The target was methylated-DNA--protein-cysteine methyltransferase.

Target sequence: MNKVIINSPLGFTLIEGDELGISKISVTSNEEELSTIIPDALTTAVTQLEEYFLGKRTHFDFKLNPSGTEFQKKVWKELLKIPFGKTVSYQEITNQLGDPKAIRAVANANGKNPLWIVVPCHRVIGSDGSLTGYAGGLWRKKWLLDHENPVKQQVLF

Starting nanobody, numbered sequentially along the chain: QVQLQESGGGLVQAGGSLRLSCAASGTTSNIKRMGWYRQAPGKERELVASIYDDGRTNYADSVKGRFTISRDNAKNTVYLQMNSLKPEDTAVYYCAVLRDRRSRLHRFDFYWGQGTQVTVSS

Co-folded model of the target and the binder:
Amino acid sequence: MNKVIINSPLGFTLIEGDELGISKISVTSNEEELSTIIPDALTTAVTQLEEYFLGKRTHFDFKLNPSGTEFQKKVWKELLKIPFGKTVSYQEITNQLGDPKAIRAVANANGKNPLWIVVPCHRVIGSDGSLTGYAGGLWRKKWLLDHENPVKQQVLF
Amino acid sequence: QVQLQESGGGLVQAGGSLRLSCAASGTTSNIKRMGWYRQAPGKERELVASIYDDGRTNYADSVKGRFTISRDNAKNTVYLQMNSLKPEDTAVYYCAVLRDRRSRLHRFDFYWGQGTQVTVSS
């Protein structure tokens, strides 16, 4: 299992994976050191995430290998269909899974997403437009949503 | 390394205005994004406003129409014009900078300022 820590607008960002795919993207405490070497297995993921933060990328195409239950993986697979700059409700995701009574289980699985940003759990919001929750805290969810849908500055004095 | 120098914070009455500035110095080539975050006591940190090198902006919903972000690329300086200030705007305001390093390793740097206090009295 390879590991790299990079600095980002969301804080120190941990990336783990191997030749089977990327298995973790999350934020860690500042107590860990930034990596000076990027393992070959992680180079594509690091490059694409850095391009995303720079505003140069909207789609990821590296291999993913998250650990989780079969239900969690179904939820995360549905999340991957949500385009950059768009949002959906928890109910919409639940409906796509074919069990409209599963909304609490879907919300729980969404919050346990091990692959932040790339599996876009931040793009799932409440039906009333509320952000509701995010494993990394609501400021990070708001950051990601605003990053994906910025507005051209009006001319001001 | 990038050093950030914030200024313009202070005490102001509700309805008043302040202008924050943050100058970046040091290795300032390829600054892609500059912005302002704030954190009130006991509250989560939030993005207030940010601006990309191409002029695209973000604003928190709570400040839209009252705050205006701008940047002077020649001076590597970001400004936040804060009008119609409310007591709810009271917070420490942090400057943030994202720089494209154009290298194979750690392709960008992200920097925070030390923060400047803004206090809006009723």
């Amino acid at each position: 299992m390879n590991k790299v820590i990079i600095n980002s607008p969301l804080g120190f960002t941990l990336i783990e994976g191997d030749e089977l795919g990327i298995s973790k993207i999350s934020v860690t405490s500042n107590e860990e050191e930034l990596s000076t070497i990027i393992p070959d297995a992680l180079t594509t993921a690091v490059t694409q995430l850095e391009e995303y933060f720079l505003g140069k990328r909207t789609h990821f195409d590296f291999k993913l290998n998250p650990s989780g239950t079969e239900f969690q993986k179904k939820v995360w697979k549905e999340l991957l269909k949500i385009p950059f700059g768009k949002t959906v409700s928890y109910q919409e995701i639940t409906n796509q899974l074919g069990d409209p009574k599963a909304i609490r289980a879907v919300a729980n699985a969404n919050g346990k997403n091990p692959l932040w940003i790339v599996v876009p759990c931040h793009r799932v919001i409440g039906s009333d437009g509320s952000l509701t929750g995010y494993a990394g805290g609501l400021w990070r969810k708001k950051w990601l949503l605003d990053h994906e849908n910025p507005v051209k500055q009006q001319v001001l004095f | 390394q990038v050093q950030l120098q914030e200024s313009g914070g202070g005490l102001v009455q509700a309805g008043g205005s302040l202008r924050l500035s943050c100058a970046a110095s040091g290795t300032t080539s390829n600054i892609k994004r500059m912005g302002w975050y704030r954190q009130a006591p006991g509250k989560e940190r939030e993005l207030v406003a940010s601006i990309y090198d191409d002029g695209r902006t973000n604003y928190a919903d709570s400040v839209k129409g009252r705050f205006t972000i701008s940047r002077d690329n020649a001076k590597n300086t970001v400004y936040l014009q804060m009008n119609s200030l409310k007591p709810e705007d009271t917070a420490v305001y942090y400057c943030a900078v994202l720089r494209d390093r154009r290298s194979r390793l750690h392709r960008f740097d992200f920097y925070w300022g030390q923060g400047t206090q803004v206090t809006v009295s009723s």

All structures and outcomes here were computed rather than measured, with each effect judged by comparing predicted interfaces.

The first variant carried F110→M in the binder's CDR3, an edit computed to be unfavorable. F110 had rested against target N7, S8 and P9, and its backbone had hydrogen-bonded to N7. With methionine there, the complex could not be modelled reliably. A flat ring probably suited this stretch, particularly the proline, better than a flexible chain did.

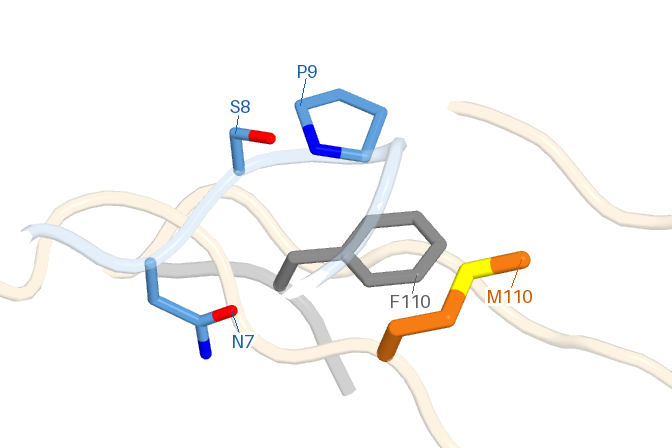
F110→M beside target N7, S8 and P9, with the old side chain in gray, the new one in orange and target residues in blue. Dashes in these pictures mark polar contacts in a single prediction; the discussion ignores those that don't recur across predictions.

N58→S, in CDR2, was predicted to strengthen binding. The asparagine had lain against target D146 and P150 and hydrogen-bonded to the backbone of D146. Serine made a hydrogen bond to D146 but gave up the packing, while neighboring binder T57 lost its backbone pairing with target V151 and its packing against Q153. A small hydroxyl may have fitted the aspartate well enough to outweigh these losses. This variant became the running best.

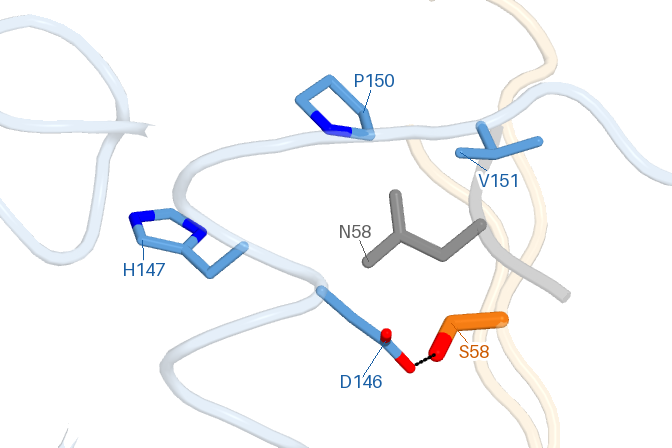
N58→S with target D146, H147, P150 and V151.

Lengthening a CDR3 acid with D100→E made no appreciable difference in the calculation. Like aspartate, glutamate leaned on target L54 and formed a salt bridge with K56. Elsewhere, binder L98 picked up contact with target P9 and binder R56 lost contact with P150. The site appeared to accept either length of acid, and the running best kept D100.

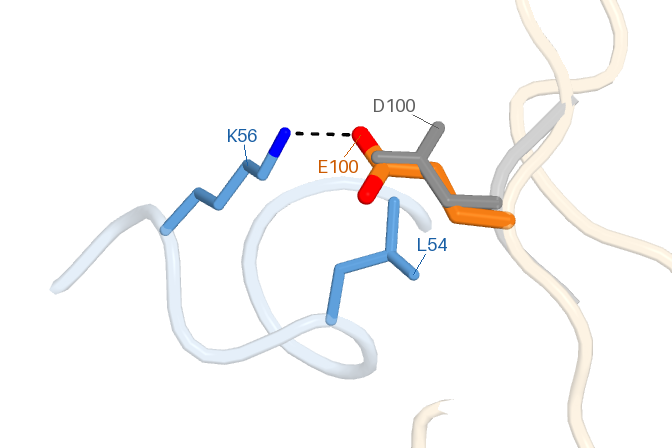
D100→E with target L54 and K56.

The calculation strongly disfavored L98→Y, also in CDR3. Leucine had made a nonpolar contact with L54, which lies in a target helix. The tyrosine variant gave no trustworthy model of the complex, so its contacts could not be read. One plausible explanation was that a larger, rigid ring with a polar tip did not fit the space leucine had filled.

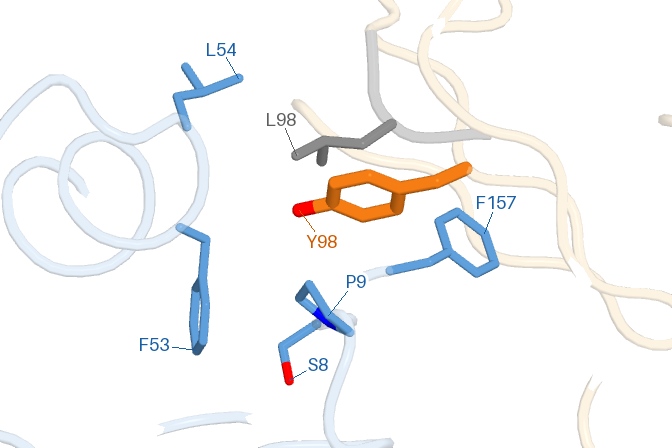
L98→Y with target S8, P9, F53, L54 and F157.

D100→G was predicted to weaken binding greatly. Glycine removed the side chain that had touched target L54 and paired with K56, and the binder could no longer be placed with confidence. Since glutamate had been tolerated, the missing charge was a likely cause, although glycine may also have made the loop floppier.

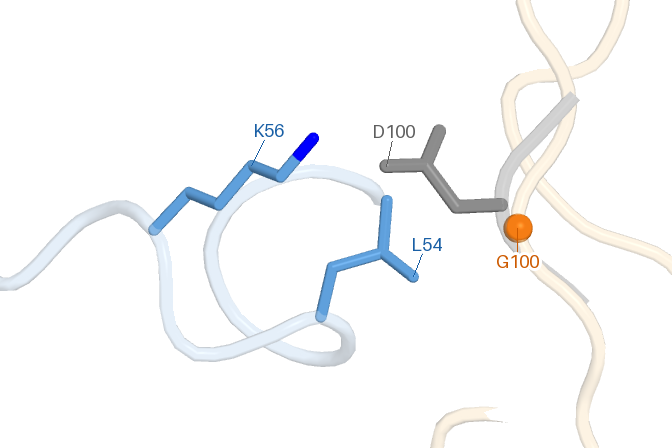
D100→G with target L54 and K56.

In CDR1, K32→M was computed to be highly unfavorable. The lysine had lain against target L54, and the methionine variant yielded no dependable complex. The old contact did not explain this, because methionine would ordinarily be a good neighbor for leucine. The polar end of the side chain may have mattered in a way that the contacts did not reveal.

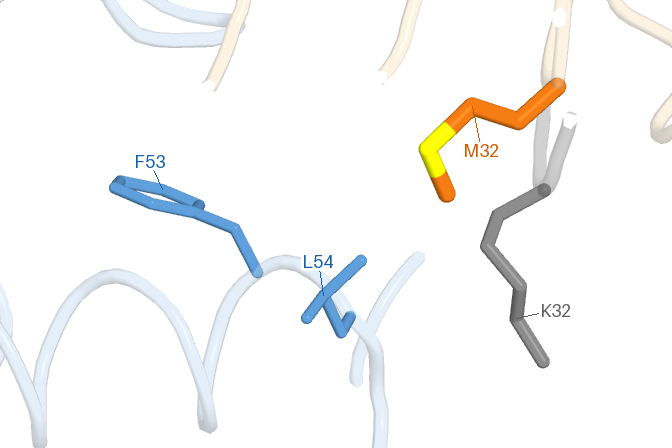
K32→M with target F53 and L54.

With L98→R, predicted binding was much weaker. The edit put a long, charged side chain where leucine had met target L54, and the arrangement of the two proteins became uncertain. Tyrosine and arginine are both larger and more polar than leucine, so together they suggested that this position needed a compact hydrophobic residue.

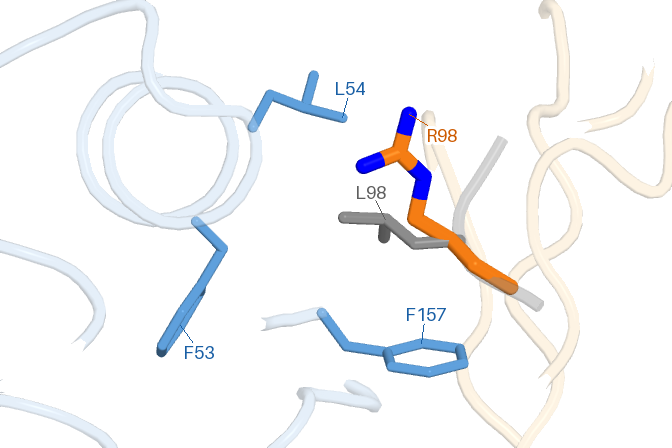
L98→R with target F53, L54 and F157.

The CDR2 edit T57→I was computed to be roughly neutral. In the running best, threonine only grazed target V151 and Q153, and isoleucine similarly brushed Q153 and V155. Neither engaged the target's C-terminal tail closely, which probably left little to gain from a greasier side chain. The edit was not carried forward.

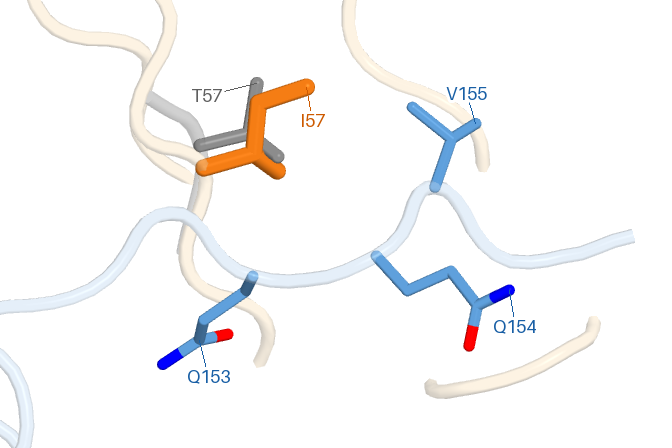
T57→I with target Q153, Q154 and V155.

D100→Y was heavily disfavored by the calculation. Tyrosine could in principle have covered target L54, but it could not replace the aspartate's salt bridge to K56, and no credible complex emerged. With both a tiny and a bulky uncharged residue faring badly, negative charge looked like the important property at binder position 100.

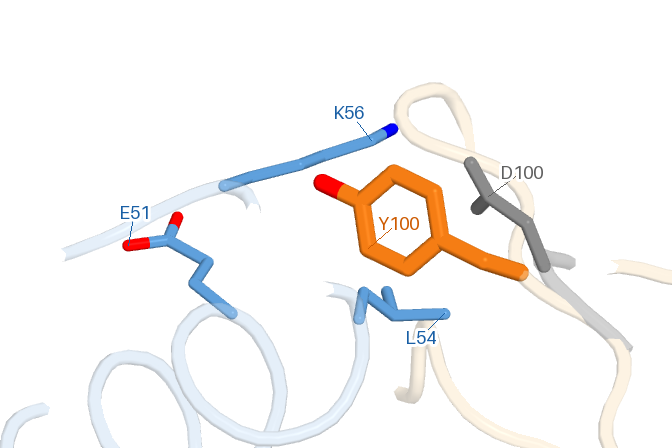
D100→Y, overlaid on the earlier design's pose, with target E51, L54 and K56.

The next variant combined K32→Y with D100→E, and the pair was computed to be favorable. Y32 kept the contact that lysine had made with target L54 and added a hydrogen bond to that residue's backbone. E100 preserved both the L54 contact and the K56 salt bridge, while binder R107 lost its packing against target E51.

Because D100→E alone had been neutral in the same background, the tyrosine was the likelier source of the gain, though the edits may have cooperated. Tyrosine offers a nonpolar surface together with a hydrogen-bond donor, which methionine lacks. Both edits entered the running best.

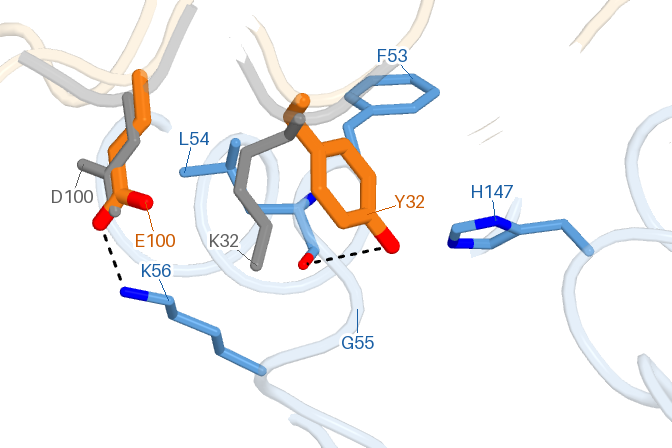
K32→Y and D100→E with target F53, L54, G55, K56 and H147.

The calculation favored R33→I, at the next position in CDR1. Arginine had lain against target W143, whereas isoleucine made only light contact with F53 and W143. Binder Y52, meanwhile, gained packing against target H147. The benefit may therefore have been indirect, with the removal of a long, charged side chain from these aromatic surroundings letting Y52 settle. I33 was retained in the new running best.

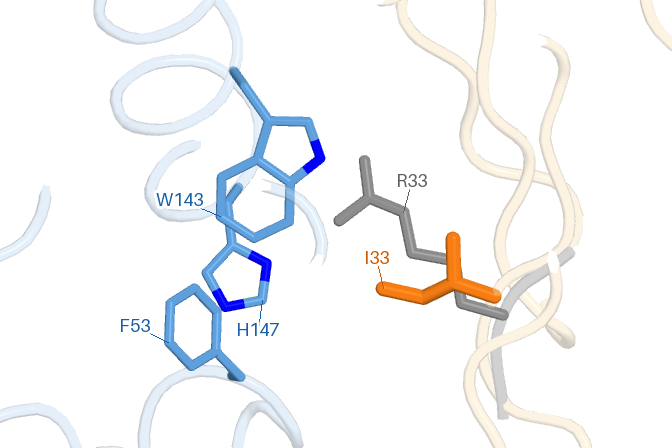
R33→I with target F53, W143 and H147.

Predicted binding was essentially unchanged by D54→N in the binder's CDR2. Neither the aspartate nor the asparagine touched the target consistently, so removing the charge had no evident interaction to disturb. The running best stayed as it was.

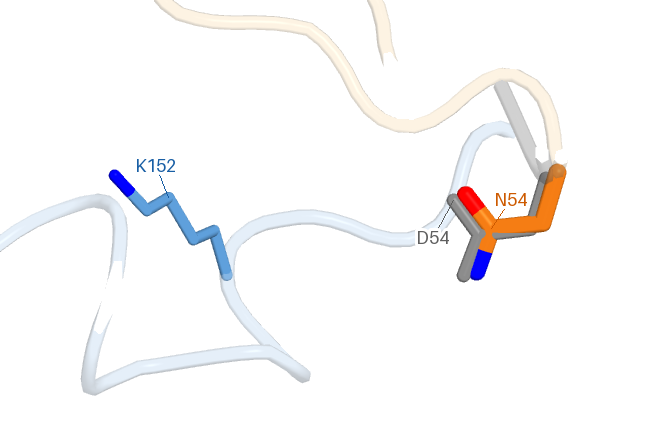
Binder D54→N with target K152.

Y52→N, in the same loop, was predicted to weaken binding sharply. Tyrosine had both hydrogen-bonded to target H147 and pressed against it, while the shorter asparagine made no lasting contact with the target.

The changes spread well beyond that site. Binder E44 lost its hydrogen bond to target W139, E100 its salt bridge to K56, and H106 its contact with I38. New contacts appeared, from binder Y32 to the target's F53 backbone, I33 to P9, and the Y59 backbone to K142, but evidently did not compensate. Y52 seemed to help hold the whole interface in register.

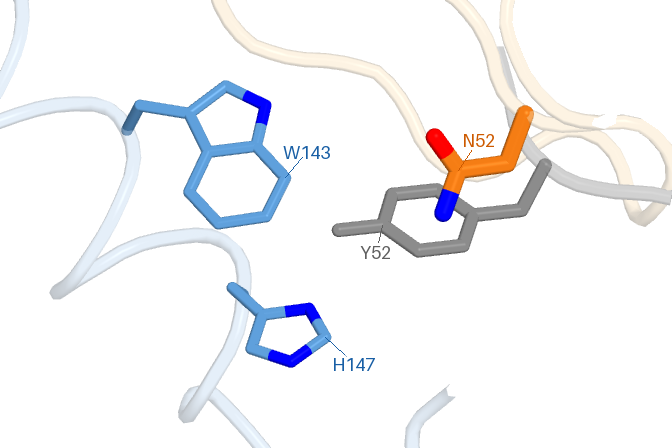
Y52→N with target W143 and H147.

Two CDR3 edits, R107→K and F110→Y, were together computed to be unfavorable. K107 still touched target E50 but lacked the arginine's backbone hydrogen bond to E50 and its salt bridge with E51. Y110 touched P9 and hydrogen-bonded to its backbone, but lost the phenylalanine's contacts with N7 and S8.

The binder also moved on the target, gaining the same new contacts as with Y52→N. It lost the hydrogen bonds from binder Y37 to the P9 backbone and from E44 to W139, along with the E100 salt bridge. Both edits looked conservative, and since neither was tried alone, the loss could not be assigned to one of them.

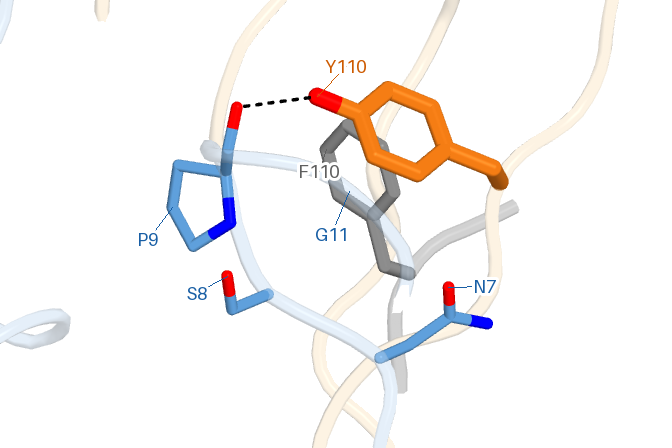
F110→Y, one of this variant's two edits, with target N7, S8, P9 and G11.

Y52→R was disfavored by the calculation, though less severely than Y52→N. Arginine reproduced both the hydrogen bond and the packing with target H147, and binder R56 gained a hydrogen bond to the backbone of target N149. However, binder R102 now sat near the like-charged target K56. Reaching H147 seemed to account for part of tyrosine's value, while that repulsion or the loss of a rigid ring may have explained the shortfall.

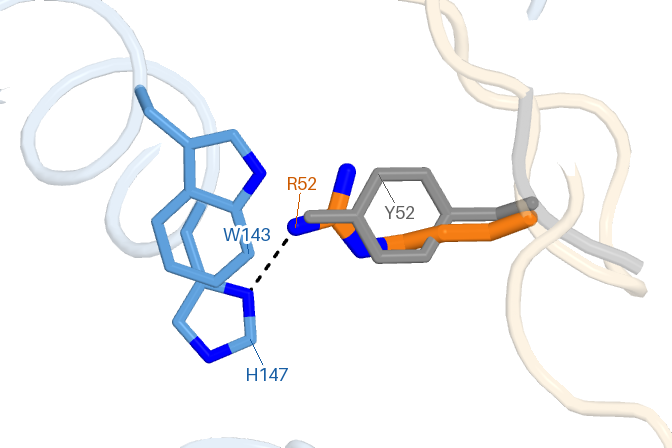
Y52→R with target W143 and H147.

The CDR3 edit H106→W was predicted to weaken binding. Histidine had touched target I38 and hydrogen-bonded to the backbone of T36. Tryptophan lost that bond but spread across I6, I38 and V46. Binder L105 also gained contact with I38, and binder T57 and the I69 backbone engaged target Q153. The broader contact did not give a better design, perhaps because the T36 bond mattered more or the larger ring strained the loop.

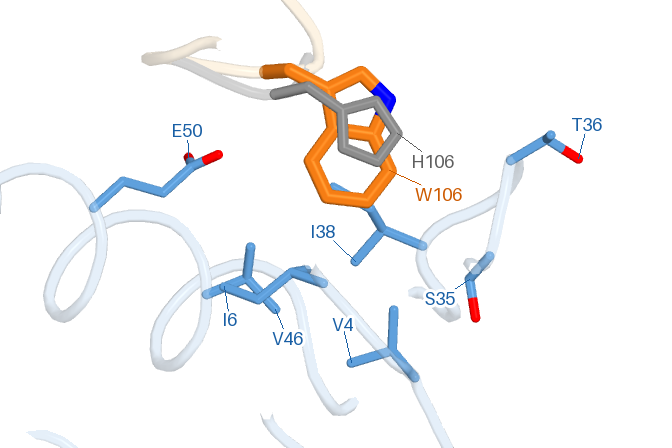
H106→W with target V4, I6, S35, T36, I38, V46 and E50.

Replacing two tyrosines at once, with Y32→N and Y52→S, was computed to be very unfavorable. N32 still touched target L54, but S52 no longer held H147, and the binder settled in a different position. There, binder S50 hydrogen-bonded to target W143 and the Y59 backbone to K142, while binder K64 came close to the similarly charged K142. The result resembled that of Y52→N, so shortening residue 52 may have been sufficient, and the effect of N32 remained unresolved.

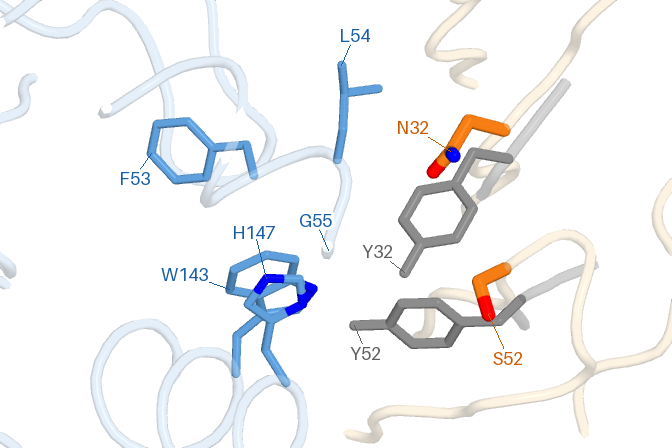
Y32→N and Y52→S with target F53, L54, G55, W143 and H147.

For I33→K, the calculation pointed to much weaker binding. Isoleucine had sat lightly against target F53 and W143, and lysine left the complex without a reliable structure. Both positively charged residues seen here, arginine and lysine, fared worse than isoleucine. That was consistent with an aromatic patch that suited a compact, uncharged neighbor, although it did not explain why lysine was so disruptive.

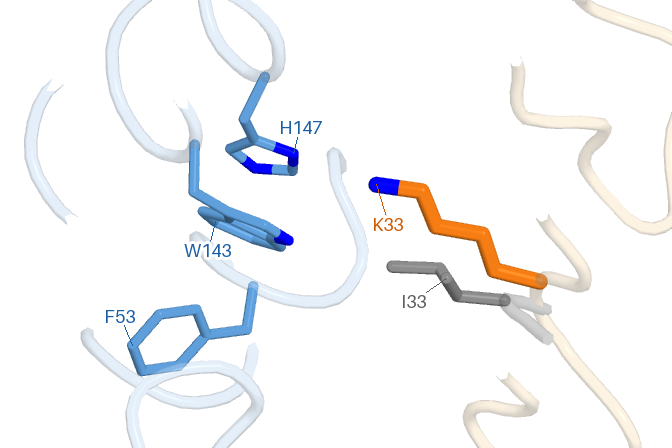
I33→K with target F53, W143 and H147.

The best design overall was the variant that introduced R33→I, which also carried N58→S, K32→Y and D100→E. It had a confidently modelled interface and was predicted to bind far more strongly than the starting nanobody.

Final sequence: QVQLQESGGGLVQAGGSLRLSCAASGTTSNIYIMGWYRQAPGKERELVASIYDDGRTSYADSVKGRFTISRDNAKNTVYLQMNSLKPEDTAVYYCAVLRERRSRLHRFDFYWGQGTQVTVSS

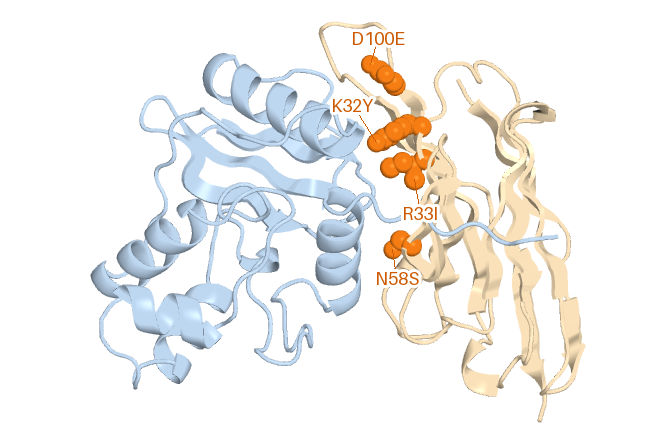
The final complex, with the target in pale blue, the binder in pale orange and the side chains that differ from the start as orange spheres.

The predictions favored a binder that surrounded target L54 with a tyrosine at position 32, a compact hydrophobic leucine at 98, and an acid at 100, where either aspartate or glutamate could pair with target K56. Nearby, binder R107 paired with target E51, F108 covered S8, E50, F53 and L54, and F110 lay along N7 to P9. Histidine at 106, bonded to the target's T36 backbone, was preferred to a larger ring.

On the target helix bearing W143, the calculation favored a tyrosine at binder position 52 to reach H147, a small hydroxyl at 58 for D146, and an uncharged isoleucine at 33. Binder framework residues Y37, E44, E46, L47 and D61 completed the modelled interface around target W139, R140, K142 and W143, though none was tested by an edit. Binder positions 54 and 57 were indifferent to the edits tried.

The predictions argued against removing the acid at 100, placing a larger polar residue at 98, shortening 52, putting a positive charge at 33, or using methionine at 32 or 110. They also gave no automatic reward for extra contacts, favoring side chains whose size and polar groups matched the neighboring target surface.